Side-chain swaps in a minibinder against an oxidoreductase subunit

The target is Sulfobacillus NAD(P)H-dependent oxidoreductase subunit E, or possibly one domain of it: MDLDKAALSRRVQELLSDIPRERQQLLPALWRVFEEYWHLSPEMIDAIAQTLDIPYADVYGVASFYALFANPDNKKPIYICTDVMCALYGSEDLLKAGEDLANDAGVRVKEAPCLGHCDGAPALFDGRQTIRHASPKVLAQIIRGETDA

The starting design is an 88-residue minibinder: PPYIEIERREFPTMSMLKVELSEKYAKDPAYREWFLSLYERTRAWVRENLGEGVEAHLLRNPETGRPAIAILGSAAELELVERFVAAQ

Folding the sequences together gives this model.
């Protein structure tokens, strides 16, 4: 095993350190590793398989079926809700502003349906959490990686 | 039900069930609220009928950003979950 693979394996073990080694935890585990790299290489799949004691073919198959390989260019996905309530609070303008900023920043901005966040309109999902009352300033900070707590 | 899409796939040692709110209905808040209720009912049913080795997760489809209910288990276990979901 070369040094790059060993370092990757250690990082994956660290990312998954608080996840039980149980079959039902594979999807959360895959998502956590995906959120670190925004892609899943064969080396990452192998590291996940070894860490969770799940056969490589099962991990690969689940990742494929859940479309975790369908993230071209390894760009971070940011989802902006464009349903009626979010649109009333400017989500379409927010989407356009985000698409313009994303061209150079390694992110991909897309519309997506809202899941029960209409009281927090406009809502966006930054790949890890839902942001309520999103603004162009907040979106620009997320796209540029300038997040404050 | 015509508002959800149910897919099941087999792998060497496990199977996966994926339930998504159809794109046609995904922009309607009533169907989204119904889908969230389906997740909670499915999670409760799975816990009560299949035990702690099977768990329903509410995750976003990374390709589309749309919500999905995803469950890993045996083919036999997931056939039961599929029947439950389809009857809702």
């Amino acid at each position: 095993m070369d040094l790059d693979k060993a370092a990757l394996s250690r990082r994956v073990q660290e990312l998954l350190s608080d996840i039980p080694r149980e079959r039902q935890q594979l999807l959360p585990a895959l998502w956590r590793v995906f959120e670190e790299y925004w892609h899943l290489s064969p080396e990452m799949i192998d590291a996940i398989a070894q860490t969770l004691d799940i056969p490589y073919a099962d991990v690969y198959g689940v990742a494929s079926f859940y479309a975790l390989f369908a993230n071209p260019d390894n760009k971070k996905p940011i989802y902006i809700c464009t349903d009626v309530m979010c649109a009333l609070y400017g989500s379409e303008d927010l989407l356009k502003a985000g698409e313009d900023l994303a061209n150079d920043a390694g992110v991909r901005v897309k519309e997506a349906p809202c899941l029960g966040h209409c009281d927090g309109a406009p809502a966006l999902f930054d790949g890890r959490q839902t942001i309520r009352h999103a603004s162009p300033k907040v979106l620009a900070q997320i796209i540029r990686g300038e997040t404050d707590a | 039900p015509p508002y959800i899409e149910i897919e099941r796939r087999e792998f060497p040692t496990m199977s996966m069930l994926k339930v998504e709110l159809s794109e046609k209905y995904a922009k309607d808040p009533a169907y989204r609220e119904w889908f969230l209720s389906l997740y909670e009912r499915t999670r409760a049913w799975v816990r009560e009928n299949l035990g702690e080795g099977v768990e329903a997760h509410l995750l976003r489809n990374p390709e589309t950003g749309r919500p999905a209910i995803a469950i890993l288990g045996s083919a036999a276990e997931l056939e039961l979950v599929e029947r439950f979901v389809a009857a809702q």

The binder's strands cover a hydrophobic patch formed by target Leu27, Val62, Phe65 and Tyr66, bordered by the polar Arg23, Gln24 and Asp58. Its first helix and loops reach target Pro113 and Cys114. All structures and outcomes here are computed predictions, with no measurements behind them. Each candidate is made from the best design so far, the template, and its swaps carry forward only if it improves on that design.

1. In predicted binding to the target, Arg32Lys/Leu59Val makes the binder inferior to the template. Lys32 keeps the salt bridge to target Asp83 but loses the hydrogen bond to the Cys114 backbone. The shorter Val59 still touches target Tyr66 but no longer reaches Leu27. Either swap could be responsible.

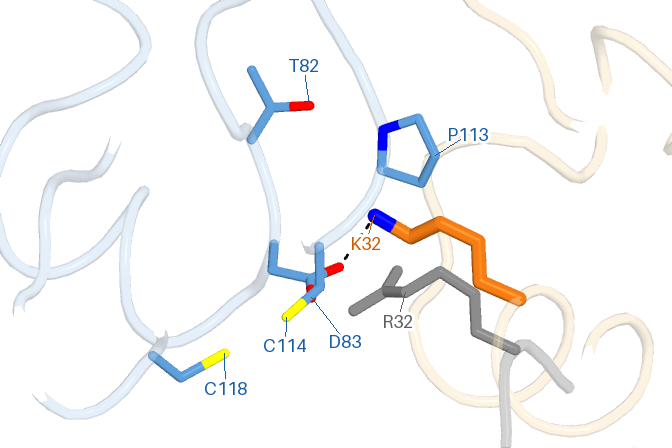
Arg32Lys beside target Asp83, Pro113 and Cys114, with the old side chain gray, the new one orange and target residues blue. The close-ups each come from a single predicted structure, whose polar contacts are dashed; the description keeps to bonds found in a majority of the models.

2. With Thr13Gly, the modelled complex seems more loosely bound. Thr13 rests against target Asp58 and hydrogen-bonds to it through both backbone and side chain. Glycine keeps none of this, and binder Phe11 loses packing too, suggesting that threonine anchors the loop.

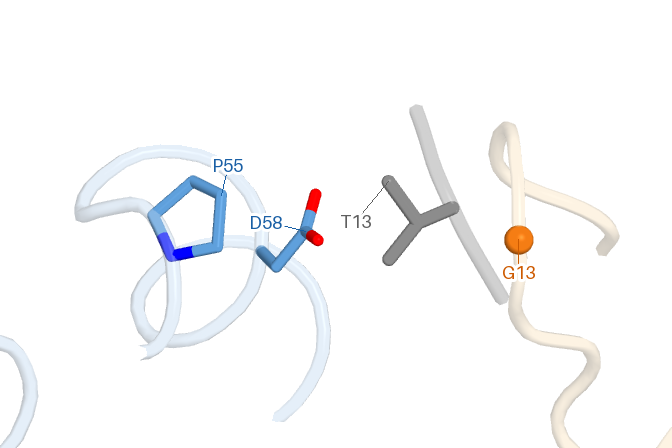
Thr13Gly beside target Pro55 and Asp58.

3. Set against the template, the Met16Phe variant is predicted to bind less well. Methionine lies among target Leu27, Val62, Phe65 and Tyr66, while phenylalanine meets only Leu27 and Phe65. Binder Lys18 also loses its hold on target Phe65. A flexible chain probably fits here better than a rigid ring.

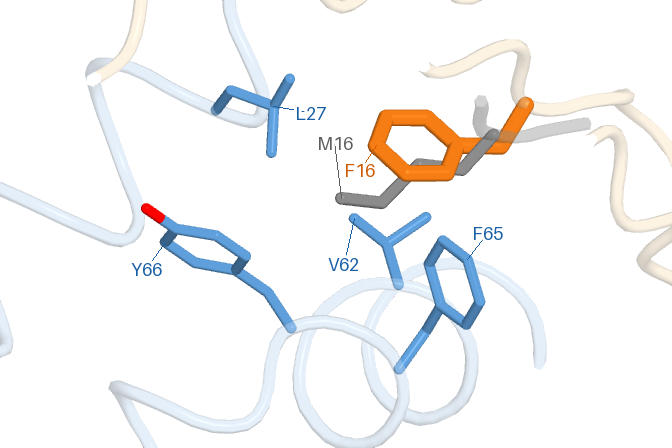
Met16Phe among target Leu27, Val62, Phe65 and Tyr66.

4. In predicted binding, Leu59Lys leaves the binder about on par with the template. Lysine gives up target Leu27, keeps Tyr66, and adds packing with Trp31 and a salt bridge to Glu35. The backbone hydrogen bond to target Tyr66 passes from binder Arg60 to Lys59. Gains and losses appear to cancel, and the swap is not kept.

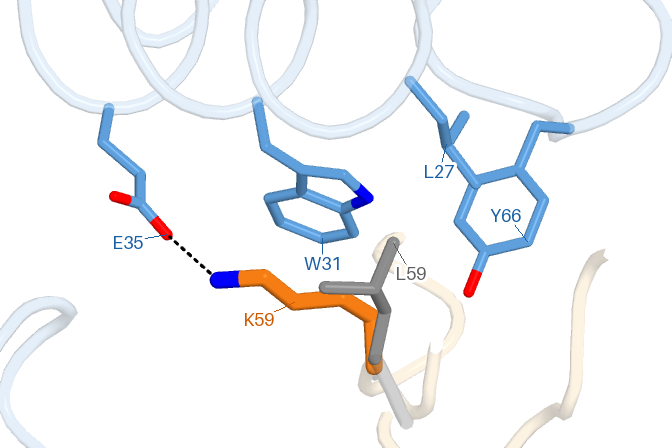
Leu59Lys with target Leu27, Trp31, Glu35 and Tyr66.

5. With Leu59Glu/Glu63Lys, the computed complex seems far more loosely bound. Glu59 hydrogen-bonds to target Tyr66 and trades Leu27 for Leu68. Lys63 has no lasting partner, whereas Glu63 engages target Ala70 and Lys110. Binder Glu55 also lets go of target Gln24 and Gln25. The cost cannot be assigned to one swap.

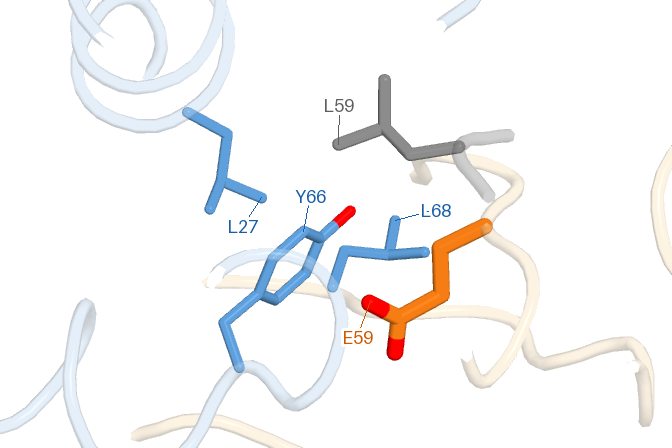
Leu59Glu near target Leu27, Tyr66 and Leu68.

6. Compared with the template, Leu58Glu/Leu72Phe has far inferior predicted binding. In the template, Leu58 has no regular target contact, while Leu72 nestles against target Leu26, Leu27 and Val62. The variant cannot be placed reliably, so crowding by the ring or disruption of the fold by the charge remain guesses.

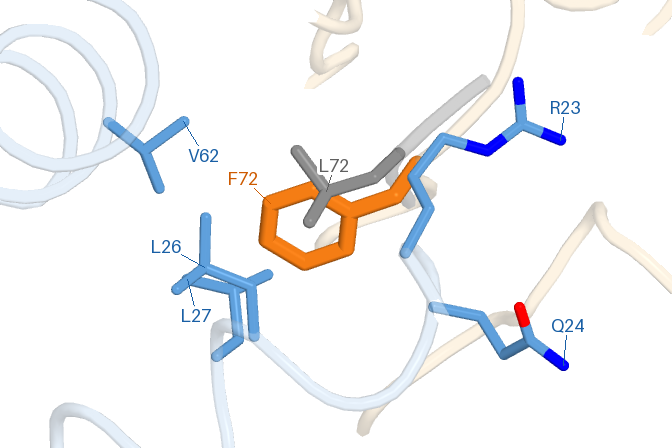
Leu72Phe, overlaid on the earlier pose, near target Leu26, Leu27 and Val62.

7. Arg9Leu/Glu55Leu is expected to make binding much weaker. In the template, Arg9 leans on target Phe65, and Glu55 touches target Gln24 and hydrogen-bonds to Gln25. A leucine side chain cannot form that bond, but no trustworthy arrangement emerges to show which swap matters.

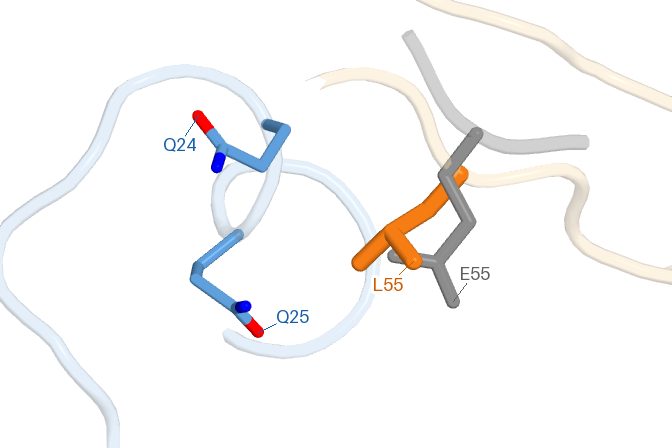
Glu55Leu beside target Gln24 and Gln25.

8. With Met16Phe/Leu58Ser, the predicted complex seems looser. This time Phe16 retains methionine's partners, but binder Leu72 loses target Val62. Binder position 58 stays out of the interface. Met16Phe is unfavorable alone, so the result need not implicate the serine.

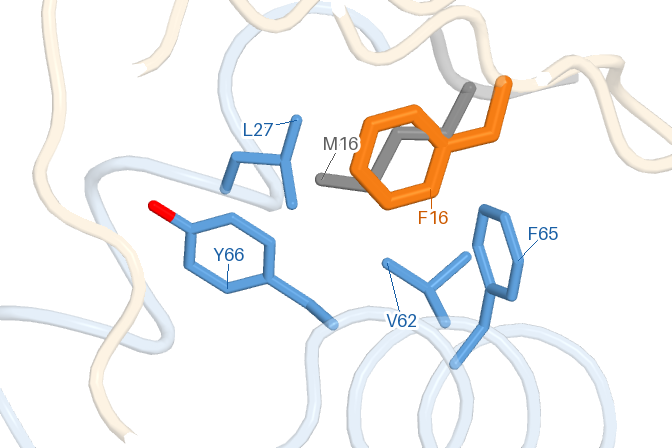
Met16Phe with target Leu27, Val62, Phe65 and Tyr66.

9. The Met14Phe variant is set against the template, and its computed binding is far inferior. The ring keeps target Arg23 and Asp58 and adds Val62. Meanwhile binder Phe11 loses target Val62 and Phe65, and binder Pro12 loses target Asp58. The extra bulk may win its contact by displacing its neighbors.

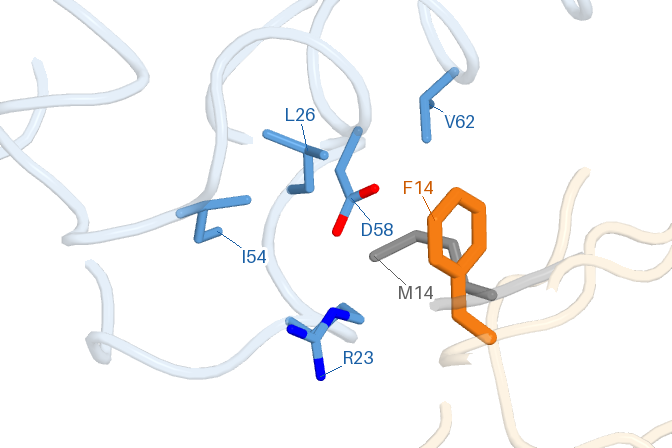
Met14Phe among target Arg23, Asp58 and Val62.

10. Glu55Lys/Leu59Phe is predicted to make the binder inferior to the template at binding the target. Lys55 only grazes target Gln25, losing glutamate's hydrogen bond, while Phe59 exchanges target Leu27 for Trp31. Hydrogen bonds from binder His57 to target Gln24 and from binder Arg60 to target Tyr66 also disappear. Both swaps may contribute.

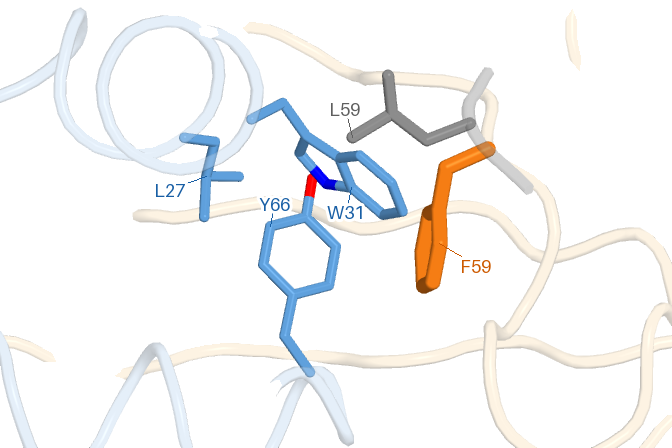
Leu59Phe near target Leu27, Trp31 and Tyr66.

11. With Met14Asn, the modelled complex seems much more loosely bound. Asparagine hydrogen-bonds to target Arg23 and Asp58, where methionine simply packs. However, binder Thr13 loses packing with target Asp58, and binder Glu55 its bond to target Gln25. Taken with Met14Phe, this suggests that the position needs both flexibility and nonpolar character.

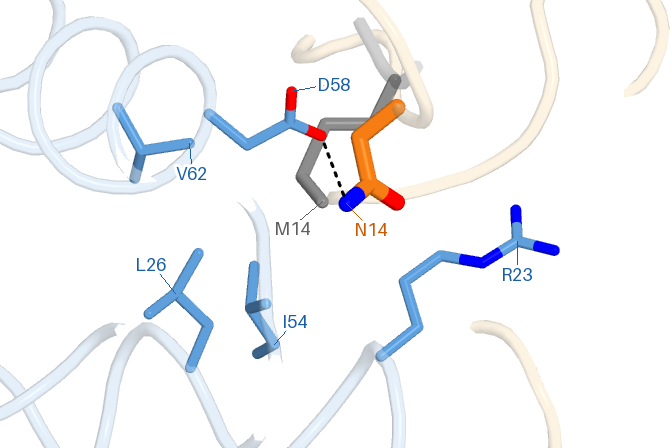
Met14Asn among target Arg23, Leu26 and Asp58.

12. Set against the template, Arg32Lys/Arg60Glu shows superior predicted binding. Glu60 trades arginine's hydrogen bond to target Pro113 for bonds to the backbone and side chain of Thr130, retaining Tyr66 and Phe125. Lys32 bonds to the target Cys114 backbone but loses the Asp83 salt bridge. The binder shifts, bringing its Thr13 against target Pro55 and its Met14 against target Leu26 and Ile54. A carboxylate suits threonine's hydrogen-bond donors and may explain the gain, though Arg60Glu is not tested alone. Both swaps enter the template.

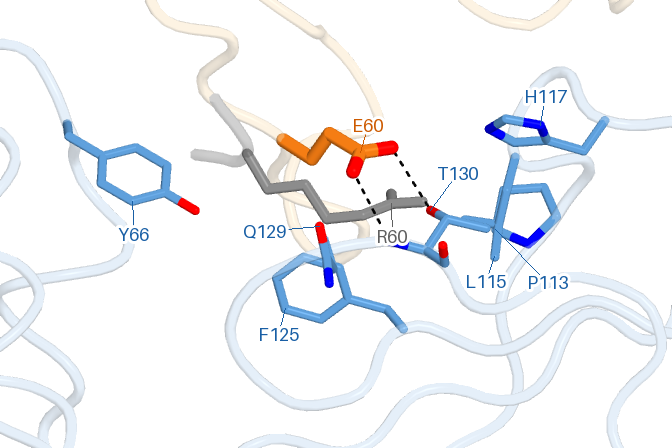
Arg60Glu with target Tyr66, Pro113, Phe125 and Thr130.

13. In predicted binding, Lys18Glu makes the binder far inferior to the new template. Lys18 lies against target Phe65 and hydrogen-bonds to its backbone. Glutamate is shorter and cannot donate that bond, a plausible cause, although the variant's placement is too uncertain to check.

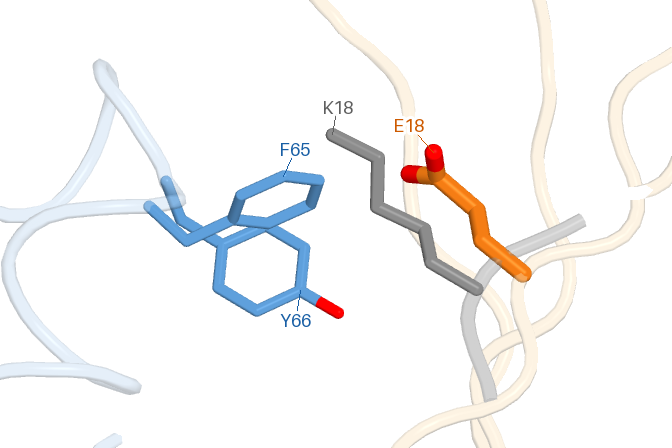
Lys18Glu beside target Phe65 and Tyr66.

14. With Phe11Leu, the computed complex seems more tightly bound. Leucine keeps target Asp58 and Gly61 and releases Val62. Binder Arg9 gains hydrogen bonds to target Ser64 and the Gly61 backbone, and binder Pro12 meets target Ala57. The smaller side chain may let the strand settle against the target helix. This candidate becomes the template.

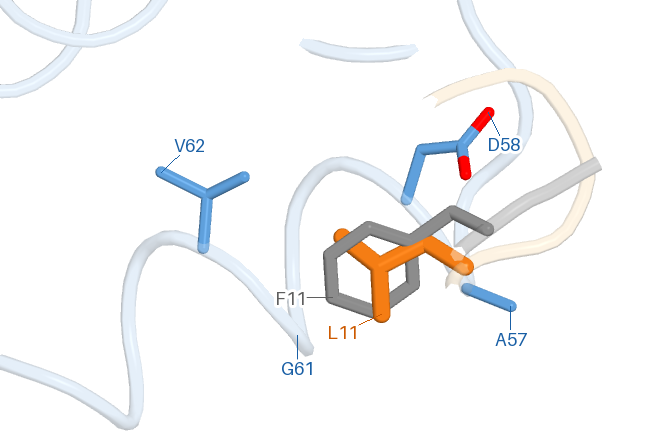
Phe11Leu against target Ala57, Asp58, Gly61 and Val62.

15. Compared with the template, the Pro62Leu variant is predicted to bind far more weakly. Leucine touches target Tyr79 and Phe125 just as proline does. Yet binder Glu60 loses target Phe125, and binder Leu36 loses target Gly116 and His117. Proline's rigidity probably shapes the loop in a way that supports these other contacts.

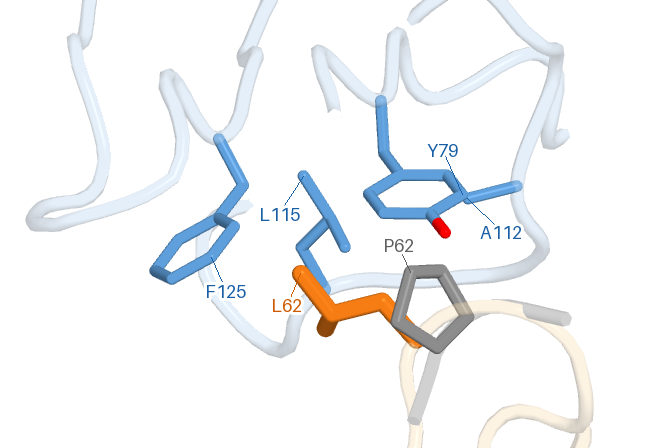
Pro62Leu beside target Tyr79 and Phe125.

16. Leu11Tyr/Leu72Lys is expected to leave binding far inferior to the template's. Tyrosine restores a ring where Leu11 meets target Asp58 and Gly61, and lysine puts a charge where Leu72 meets the target's nonpolar Leu26 and Val62. Either could hurt, but there is no dependable model of the complex to distinguish them.

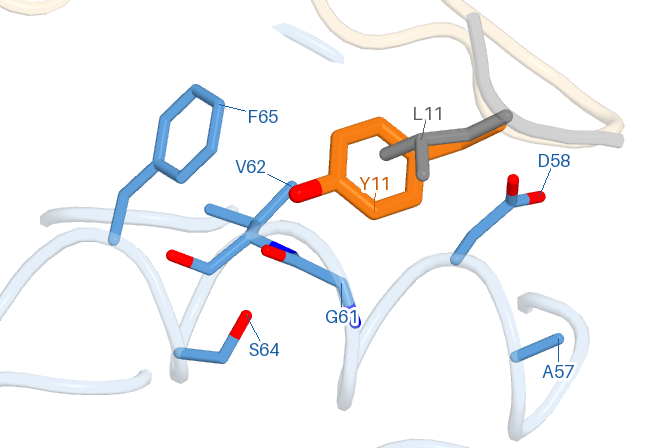
Leu11Tyr, overlaid on the earlier pose, near target Asp58, Gly61 and Val62.

17. With Glu63Asp, the complex is predicted to be far more loosely bound. Glu63 rests against target Tyr79 and hydrogen-bonds to it. Aspartate has the same charge but is a carbon shorter and may not reach. The variant has no reliable placement, so contacts cannot confirm why the loss is so large.

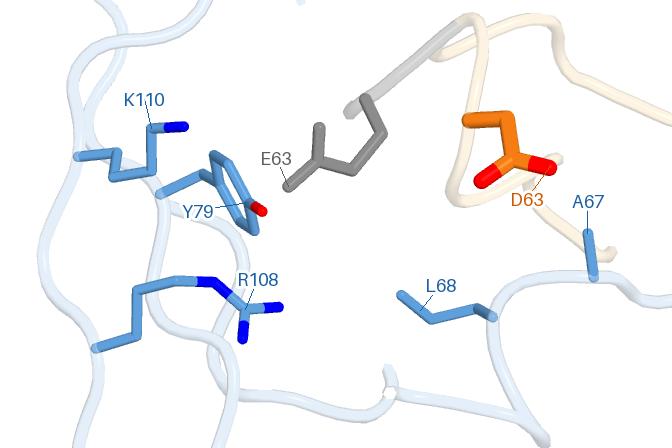
Glu63Asp, overlaid on the earlier pose, near target Tyr79, Arg108 and Lys110.

The best design is candidate 14, carrying Phe11Leu/Arg32Lys/Arg60Glu, with a confidently modelled interface and far better predicted binding than the start: PPYIEIERRELPTMSMLKVELSEKYAKDPAYKEWFLSLYERTRAWVRENLGEGVEAHLLENPETGRPAIAILGSAAELELVERFVAAQ

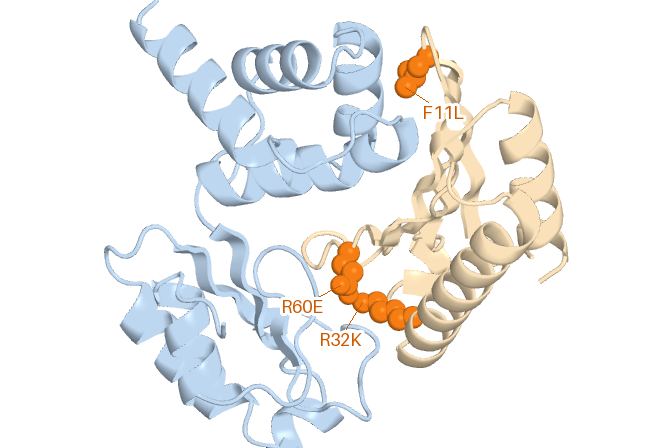
The final complex, with the target pale blue, the binder pale orange and side chains that differ from the start as orange spheres.

Along the target helix running through Asp58 and Phe65, the predictions favor a binder with moderately sized or flexible nonpolar side chains: leucine at 11 and methionine at 14 and 16. Hydrogen bonds from binder Arg9, Thr13 and Lys18 surround them. Binder Leu72 seems worth keeping, though it changes only in paired swaps, while position 59 accepts lysine as well as leucine.

Toward target Tyr79, Phe125 and Thr130, the predictions favor a binder loop with glutamate at 60, proline at 62 and full-length glutamate at 63, accompanied by Lys32 in the helix. They disfavor phenylalanine at binder positions 11, 14 and 16, asparagine at 14, glycine at 13 and charge reversal at 18. A new contact is a poor guide by itself, so judge each swap also by what its neighbors keep or lose.